Client: The target is a TetR-family transcriptional regulator from Bhargavaea.
Target sequence: MTQELLLQAALQLYAKHGYQGASMRKIAEEVGIKPASIYFFFKNKEELFREVFKRTLARHNDAMRKTLQRHTDEPVEKIFAAMLRTTVDHHAGDRDEMATYISLVISPPTPDFQKQLDDYFSSFSIWLADALNDALRRDFPDITESEATSVIGQYVLLANGIFWSINIFSPNELAFQLRMAEQMLQASFTALQKKHN
Starting nanobody, numbered sequentially from its first residue: EVQLVESGGGLVQAGGSLRLSCAASGFKHLIKEMTWYRQAPGKEREWVAAIDFLGGTTYADSVKGRFTISRDNSKNTVYLQMNSLKPEDTAVYYCNVEIMYVFRPSRNYWGQGTQVTVSS

Predicted starting complex, target first:
């Protein structure tokens, strides 16, 4: 209970003030405990924020993996669309988490946080590329490596383009951008179907 | 950890040929672009040739028609076939790989370089 409140307060203060501005004292005050009491839960600021970032990255990873599991038996074009939409929906509902994520990626506060981020994205990108490639080869057994790389590359381009704009666009503009990206993916799958079926 | 290892450099007479290789390891990602650069002593690093993930190739004017960049995706390896070599091609040749990540900016990685020396 108190530990979770401290982690949430740390996330919000980081999103607003950055790493330097999110002091252990301010975090304790936000939760309503004495500053010295925070050290009962976390040895230092680095350990507290290591847990904050670990949980933030894990929630994103879990959302993407659950979406793949829910859609695993659907046509590959539905899988690609669902994976695109889930990333947007996951982050659009939590402005502070997204702001923290952006700040961590752009300006990691220490080499340890840089390594934590690099390890996550290395593992996540491998898993995602393999999952999408498996779905493509299931539905298009004769797909060439060049074609599969192109479709996966298009997904990554669209996903990145929309993802980095989540906190910039209004909800209506974001919904429009997502709809357009889904239509672009569908056009690519239509072309594959004509060529291979 | 990402590692790039260049090989294939050496000493060759003008008019000769060399084939450079750059083997990438420590990842399995979408490689956005693989690029060769070169740097002669006392000069700035110069872009030479690039190949993107769709197989599109581009060349500096100074090497066009003499150099050919290619890749083997199964081995994560890029090649630079250098024909009709001239003394002005003498340089350390560096491989650069730009990796495209999902939900983070692309990142560039550099090799240690391989020496190419073209004698008169």
Whether a swap helps or hurts binding is judged here by computation, from how a structure prediction model scores the modelled interface, not by experiment.

Client: The first mutant combines K28R in CDR1 with Y101L in CDR3. In the parent, the binder's Lys28 only comes near the target's Asp130, while Tyr101 holds the target's Asn160 through a backbone hydrogen bond. What happens?

Consultant: The pair is predicted to boost binding by a large margin, and this mutant becomes the parent. Arg28 now forms a salt bridge with the target's Glu145, though it also sits close to the like-charged Arg137. Leu101 keeps the backbone bond to Asn160. Nearby, the binder's His29 reaches Glu145, Leu30 meets Ile126 and Phe53 meets Thr149. The new charge pairing may contribute, but the swaps arrive together, so neither can be credited alone.

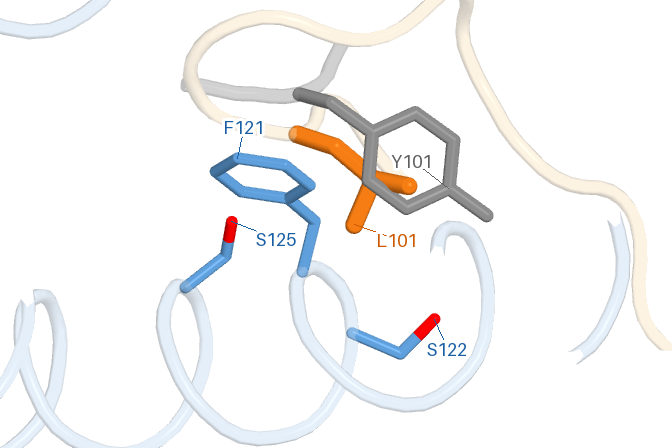
Close-up of Y101L, with the old side chain in gray, the new one in orange and the target's Phe121, Ser122 and Ser125 in blue. Here and below, any dashes link polar atoms that lie close in one sampled model; the text counts only contacts that most of the models share.

Client: Next, H29R with L101Y, which puts tyrosine back at 101. The binder's His29 hydrogen-bonds to the target's Asn133, Glu145 and Thr149 and also packs against Ile152. Leu101 has its backbone bond to Asn160.

Consultant: This mutant ranks about level, so the parent stays. Arg29 makes salt bridges with the target's Asp130 and Glu145, and Tyr101 gains a hydrogen bond to Ser122 as well as contact with Phe121. Yet the binder's Arg28 gives up Glu145 for Asp130. One set of charge contacts seems to replace another, which may be why little changes overall.

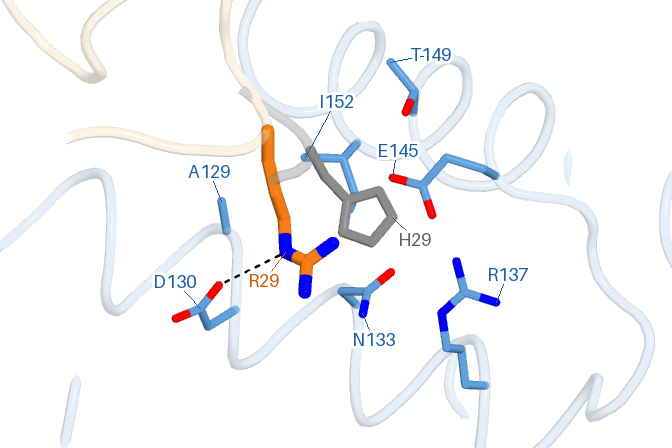
Close-up of H29R beside the target's Ala129, Asp130, Asn133, Arg137, Glu145, Thr149 and Ile152.

Client: What about F103W in CDR3? The binder's Phe103 is buried among the target's His60, Thr87, Phe121, Ala159, Asn160 and Phe163, with a backbone bond to Asn160.

Consultant: It ranks worse, and the parent is kept. Trp103 retains the backbone bond and most of the pocket, trading Ala159 for Phe124. Elsewhere, the binder's His29 loses its hydrogen bond to Thr149, Leu30 leaves Ile126 and Val102 leaves Phe124. Tryptophan is bulkier than phenylalanine, so the pocket probably accommodates it less easily.

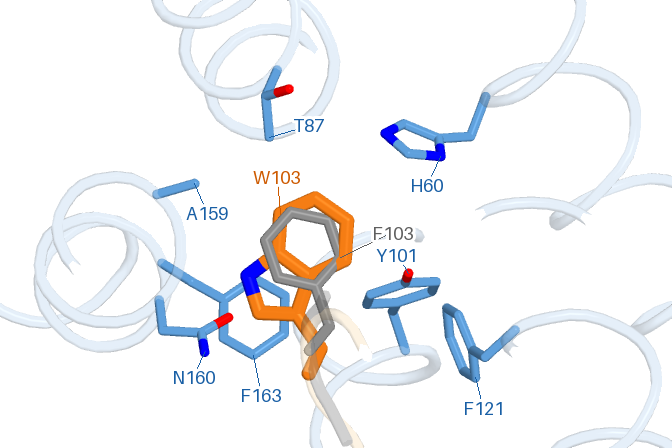
Close-up of F103W beside the target's His60, Thr87, Tyr101, Phe121, Ala159, Asn160 and Phe163.

Client: Now G26D in CDR1 plus R107S in CDR3. Gly26 is only marginally near the target's Ile126. Arg107 looks busier: a salt bridge with Asp119, a hydrogen bond to Ser122, and another from its side chain to the backbone of Asp118.

Consultant: There is no clear predicted change, and the parent stands. Asp26 is as marginal as the glycine was, and Ser107 has no lasting contact with the target. Arg107's polar contacts perhaps add little, although the accompanying swap leaves that unproven.

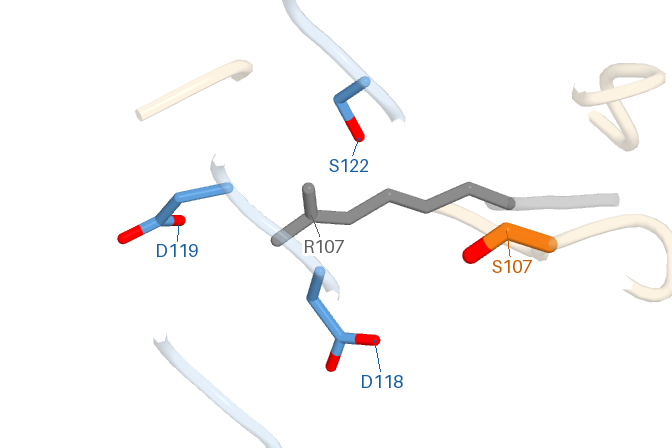
Close-up of R107S beside the target's Asp118, Asp119 and Ser122.

Client: And F53L in CDR2, where the binder's Phe53 rests against the target's Thr149?

Consultant: Predicted binding stays about the same, so the parent does too. Leu53 still rests against Thr149. Both side chains are greasy, and at this spot the aromatic ring does not appear to be needed.

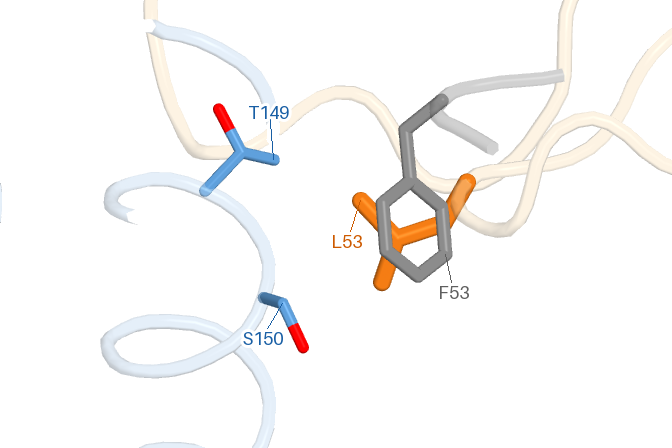
Close-up of F53L beside the target's Thr149 and Ser150.

Client: L101I and R104D come together in CDR3. Leu101 has the backbone bond to the target's Asn160. Arg104 forms a salt bridge with Asp118, lies against Leu117 and Phe121, and its side chain hydrogen-bonds to the backbone of Val105.

Consultant: This mutant ranks far worse, and the parent is retained. The model cannot place it reliably, so there are no new contacts to interpret. Replacing a positive charge with a negative one opposite Asp118 is a plausible cause, but L101I cannot be ruled out as a contributor.

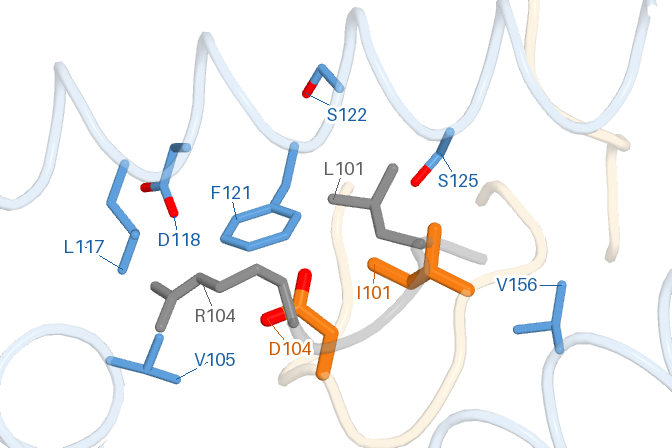
Close-up of R104D and L101I, laid onto the earlier design's pose, beside the target's Val105, Leu117, Asp118, Phe121, Ser122, Ser125 and Val156.

Client: Then L54I in CDR2 with R104P. Leu54 has no lasting contact with the target, and Arg104 has the contacts just described.

Consultant: Binding is predicted to diminish greatly, so the parent remains. Pro104 only grazes the target's Phe121, and the whole binding pose moves. The binder's Arg28 loses Glu145, while Ile54 merely comes near Ser146. Proline can supply neither the charge nor the side-chain hydrogen bond of arginine, which probably matters, though the swaps are not tested apart.

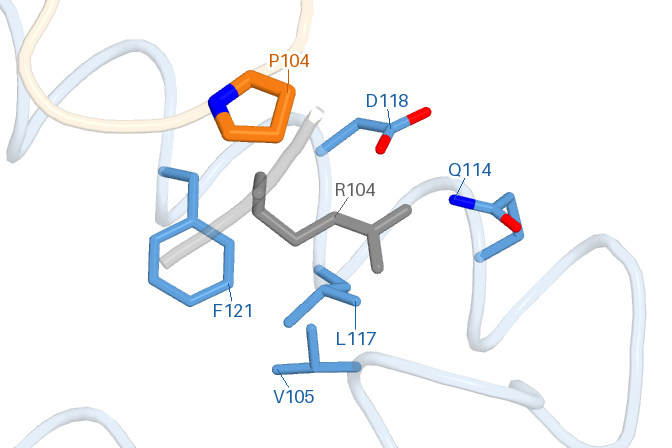
Close-up of R104P beside the target's Val105, Gln114, Leu117, Asp118 and Phe121.

Client: L30M joins R104K. The binder's Leu30 packs against the target's Ser125, Ile126 and Ala129. This time position 104 keeps its positive charge.

Consultant: Even so, the mutant ranks worse, and the parent holds. Lys104 preserves the salt bridge with Asp118 and the contacts with Leu117 and Phe121, but loses the hydrogen bond to the backbone of Val105. Met30 touches Ala129 and Val156 instead. Charge alone may not be enough at 104, but L30M could share the blame.

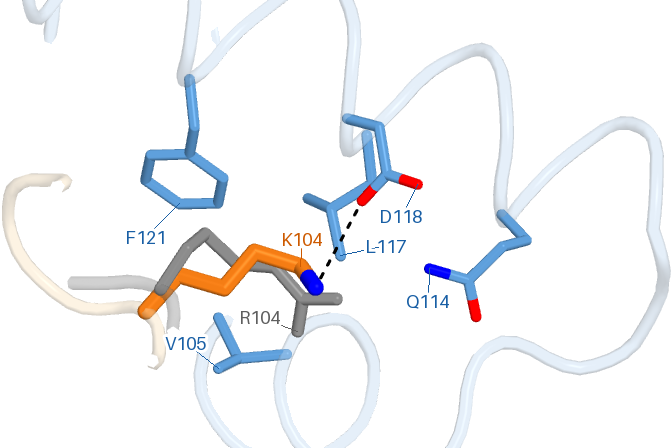
Close-up of R104K beside the target's Val105, Gln114, Leu117, Asp118 and Phe121.

Client: H29Q is a single swap. His29 still has its hydrogen bonds to the target's Asn133, Glu145 and Thr149.

Consultant: It is predicted to diminish binding severely, and the parent stays. Gln29 rests on the target's Ser125 and Ile126 and forms none of those hydrogen bonds. The binder's Arg28 also moves from Glu145 to Asp130. Losing the polar contacts of histidine is the likely reason: glutamine is polar too, but here it does not replace them.

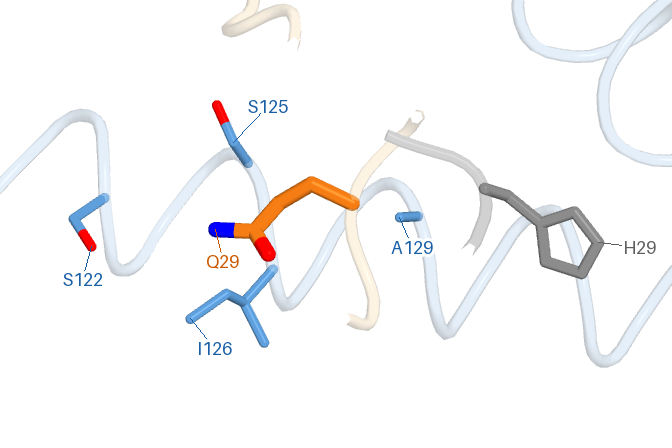
Close-up of H29Q, with the old binder laid onto the new pose, beside the target's Ser122, Ser125, Ile126 and Ala129.

Client: What of F103Y with R107N? Phe103 fills the pocket around the target's His60 and Phe163, and Arg107 has its polar contacts with Asp118, Asp119 and Ser122.

Consultant: The mutant ranks about even, leaving the parent in place. Tyr103 remains in the pocket with its backbone bond to Asn160 and adds a hydrogen bond to Thr87. Asn107 makes no lasting contact. Tyrosine is close to phenylalanine in size and still aromatic, which may explain why the pocket tolerates it.

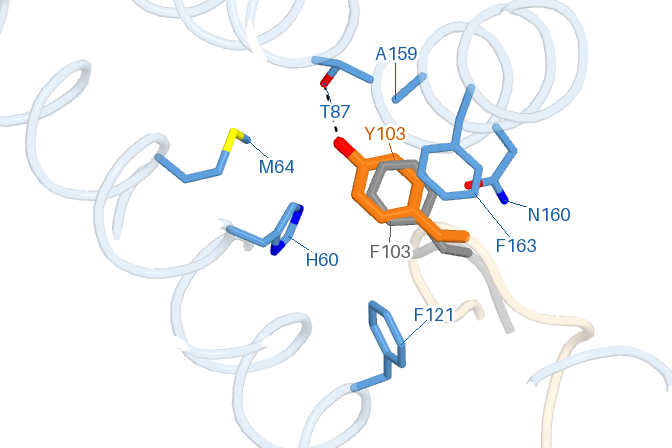
Close-up of F103Y beside the target's His60, Met64, Thr87, Phe121, Ala159, Asn160 and Phe163.

Client: R104Y, on its own, removes the charge that pairs with the target's Asp118. Does that hurt?

Consultant: No, it is predicted to boost binding, and this mutant becomes the parent. Tyr104 packs against the target's Val105, Leu117, Asp118 and Phe121, and hydrogen-bonds to Gln114 and Asp118, including the backbone of Asp118. Some contacts elsewhere are lost: the binder's His29 leaves Glu145 and Phe53 leaves Thr149. Tyrosine probably suits this mixed surface because it offers both an aromatic ring and a polar hydroxyl.

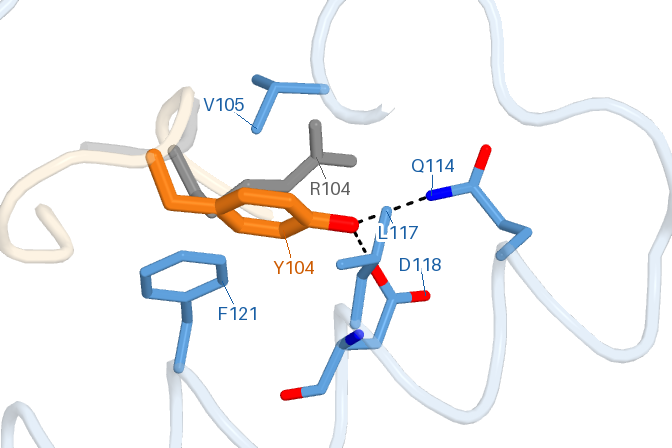
Close-up of R104Y beside the target's Val105, Gln114, Leu117, Asp118 and Phe121.

Client: On that new parent, T58S in CDR2. Thr58 has no lasting contact with the target.

Consultant: Predicted binding barely moves, and the parent is unchanged. Ser58 makes no contact either. Leu101 leaves the target's Ser125 and Phe103 leaves Phe121, without visible cost. A small polar residue replaces another away from the interface.

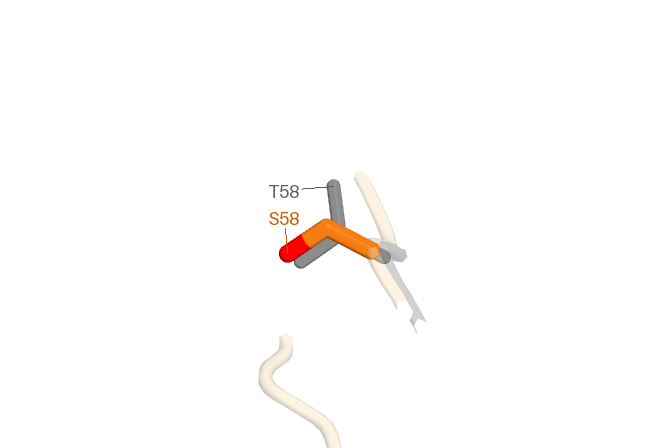
Close-up of T58S, with no target residue near enough to be drawn.

Client: K32R and E33R, both in CDR1, where neither original residue has a lasting contact?

Consultant: The mutant ranks about equal, so the parent stays. Neither arginine finds a lasting partner. Phe53 regains the target's Thr149 and the framework residue Asn73 meets Glu145, while Leu101 and Phe103 lose the same contacts as with T58S. Added positive charge seems to matter little this far from the target.

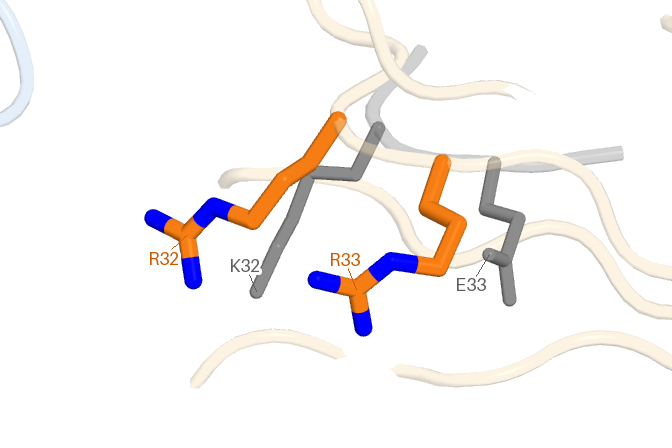
Close-up of K32R and E33R, with no target residue near enough to be drawn.

Client: And K32R alone?

Consultant: Again there is no real predicted difference, and the parent is kept. Arg32 still touches nothing lasting, as expected when one positive side chain replaces another off the interface. The binder's Met100 does slip away from the target's Val156, alongside the losses at Leu101 and Phe103.

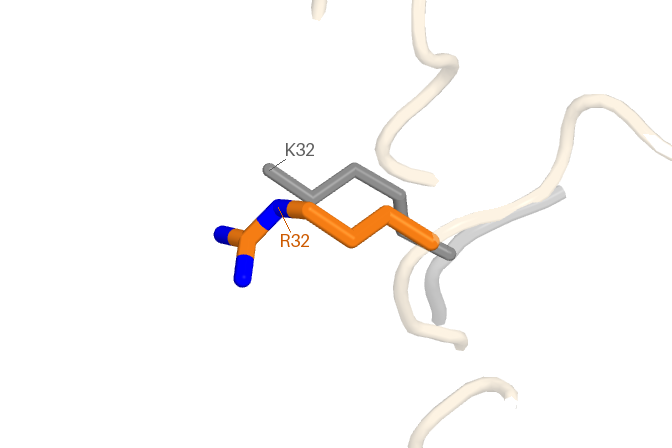
Close-up of K32R, with no target residue near enough to be drawn.

Client: Y109N, near the end of CDR3, affects a residue that hydrogen-bonds to the target's Ser122.

Consultant: It ranks about the same, so the parent stands. Asn109 loses that bond and finds no lasting replacement. The bond to Ser122 apparently adds little to the prediction.

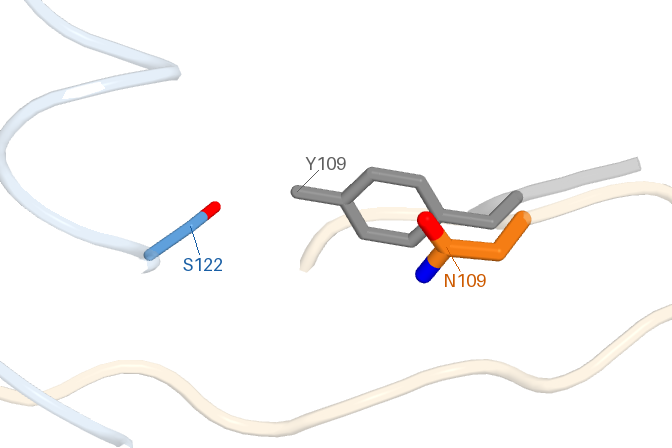
Close-up of Y109N beside the target's Ser122.

Client: Which design is best overall, and how does it differ from the start?

Consultant: The parent that gained R104Y, which carries K28R, Y101L and R104Y. It ranks far better than the starting design, with moderate confidence in its modelled interface.
Best design: EVQLVESGGGLVQAGGSLRLSCAASGFRHLIKEMTWYRQAPGKEREWVAAIDFLGGTTYADSVKGRFTISRDNSKNTVYLQMNSLKPEDTAVYYCNVEIMLVFYPSRNYWGQGTQVTVSS

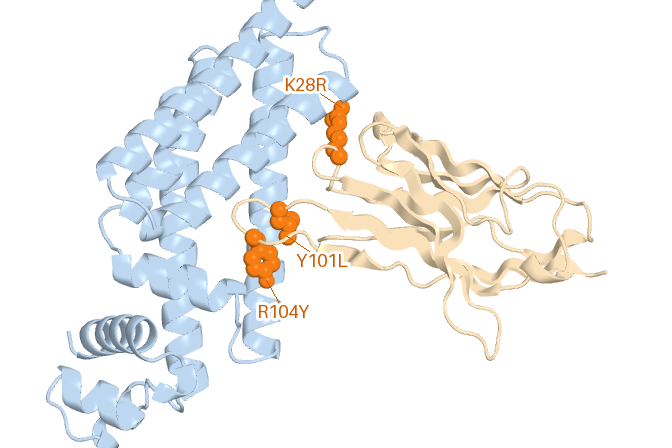
The whole final complex, with the target in pale blue, the binder in pale orange and the side chains that differ from the start as orange spheres.

Client: What, then, does this target want from a binder?

Consultant: The predictions favor a CDR3 that fills the target's greasy groove and a CDR1 that makes polar contacts beside it. Position 103 needs an aromatic of moderate size: phenylalanine serves well, tyrosine holds level in a paired test, and tryptophan ranks worse. Position 104 favors tyrosine, which combines ring and hydroxyl near Asp118. Arginine is workable there, while lysine, aspartate and proline all appear in weaker mutants, each with a second swap that may share the blame.

In CDR1, position 29 wants a side chain that keeps its polar partners. Histidine does, arginine holds level alongside L101Y, and glutamine fails. Arginine at 28 and leucine at 101 come with a large gain, but only as a pair, so their separate value is unknown. Positions 53 and 109 tolerate the swaps tried, as does 107 in paired tests, and 32, 33 and 58 look free to vary. The main things to avoid are excess bulk at 103, loss of the polar contacts at 29, and a negative charge or proline at 104.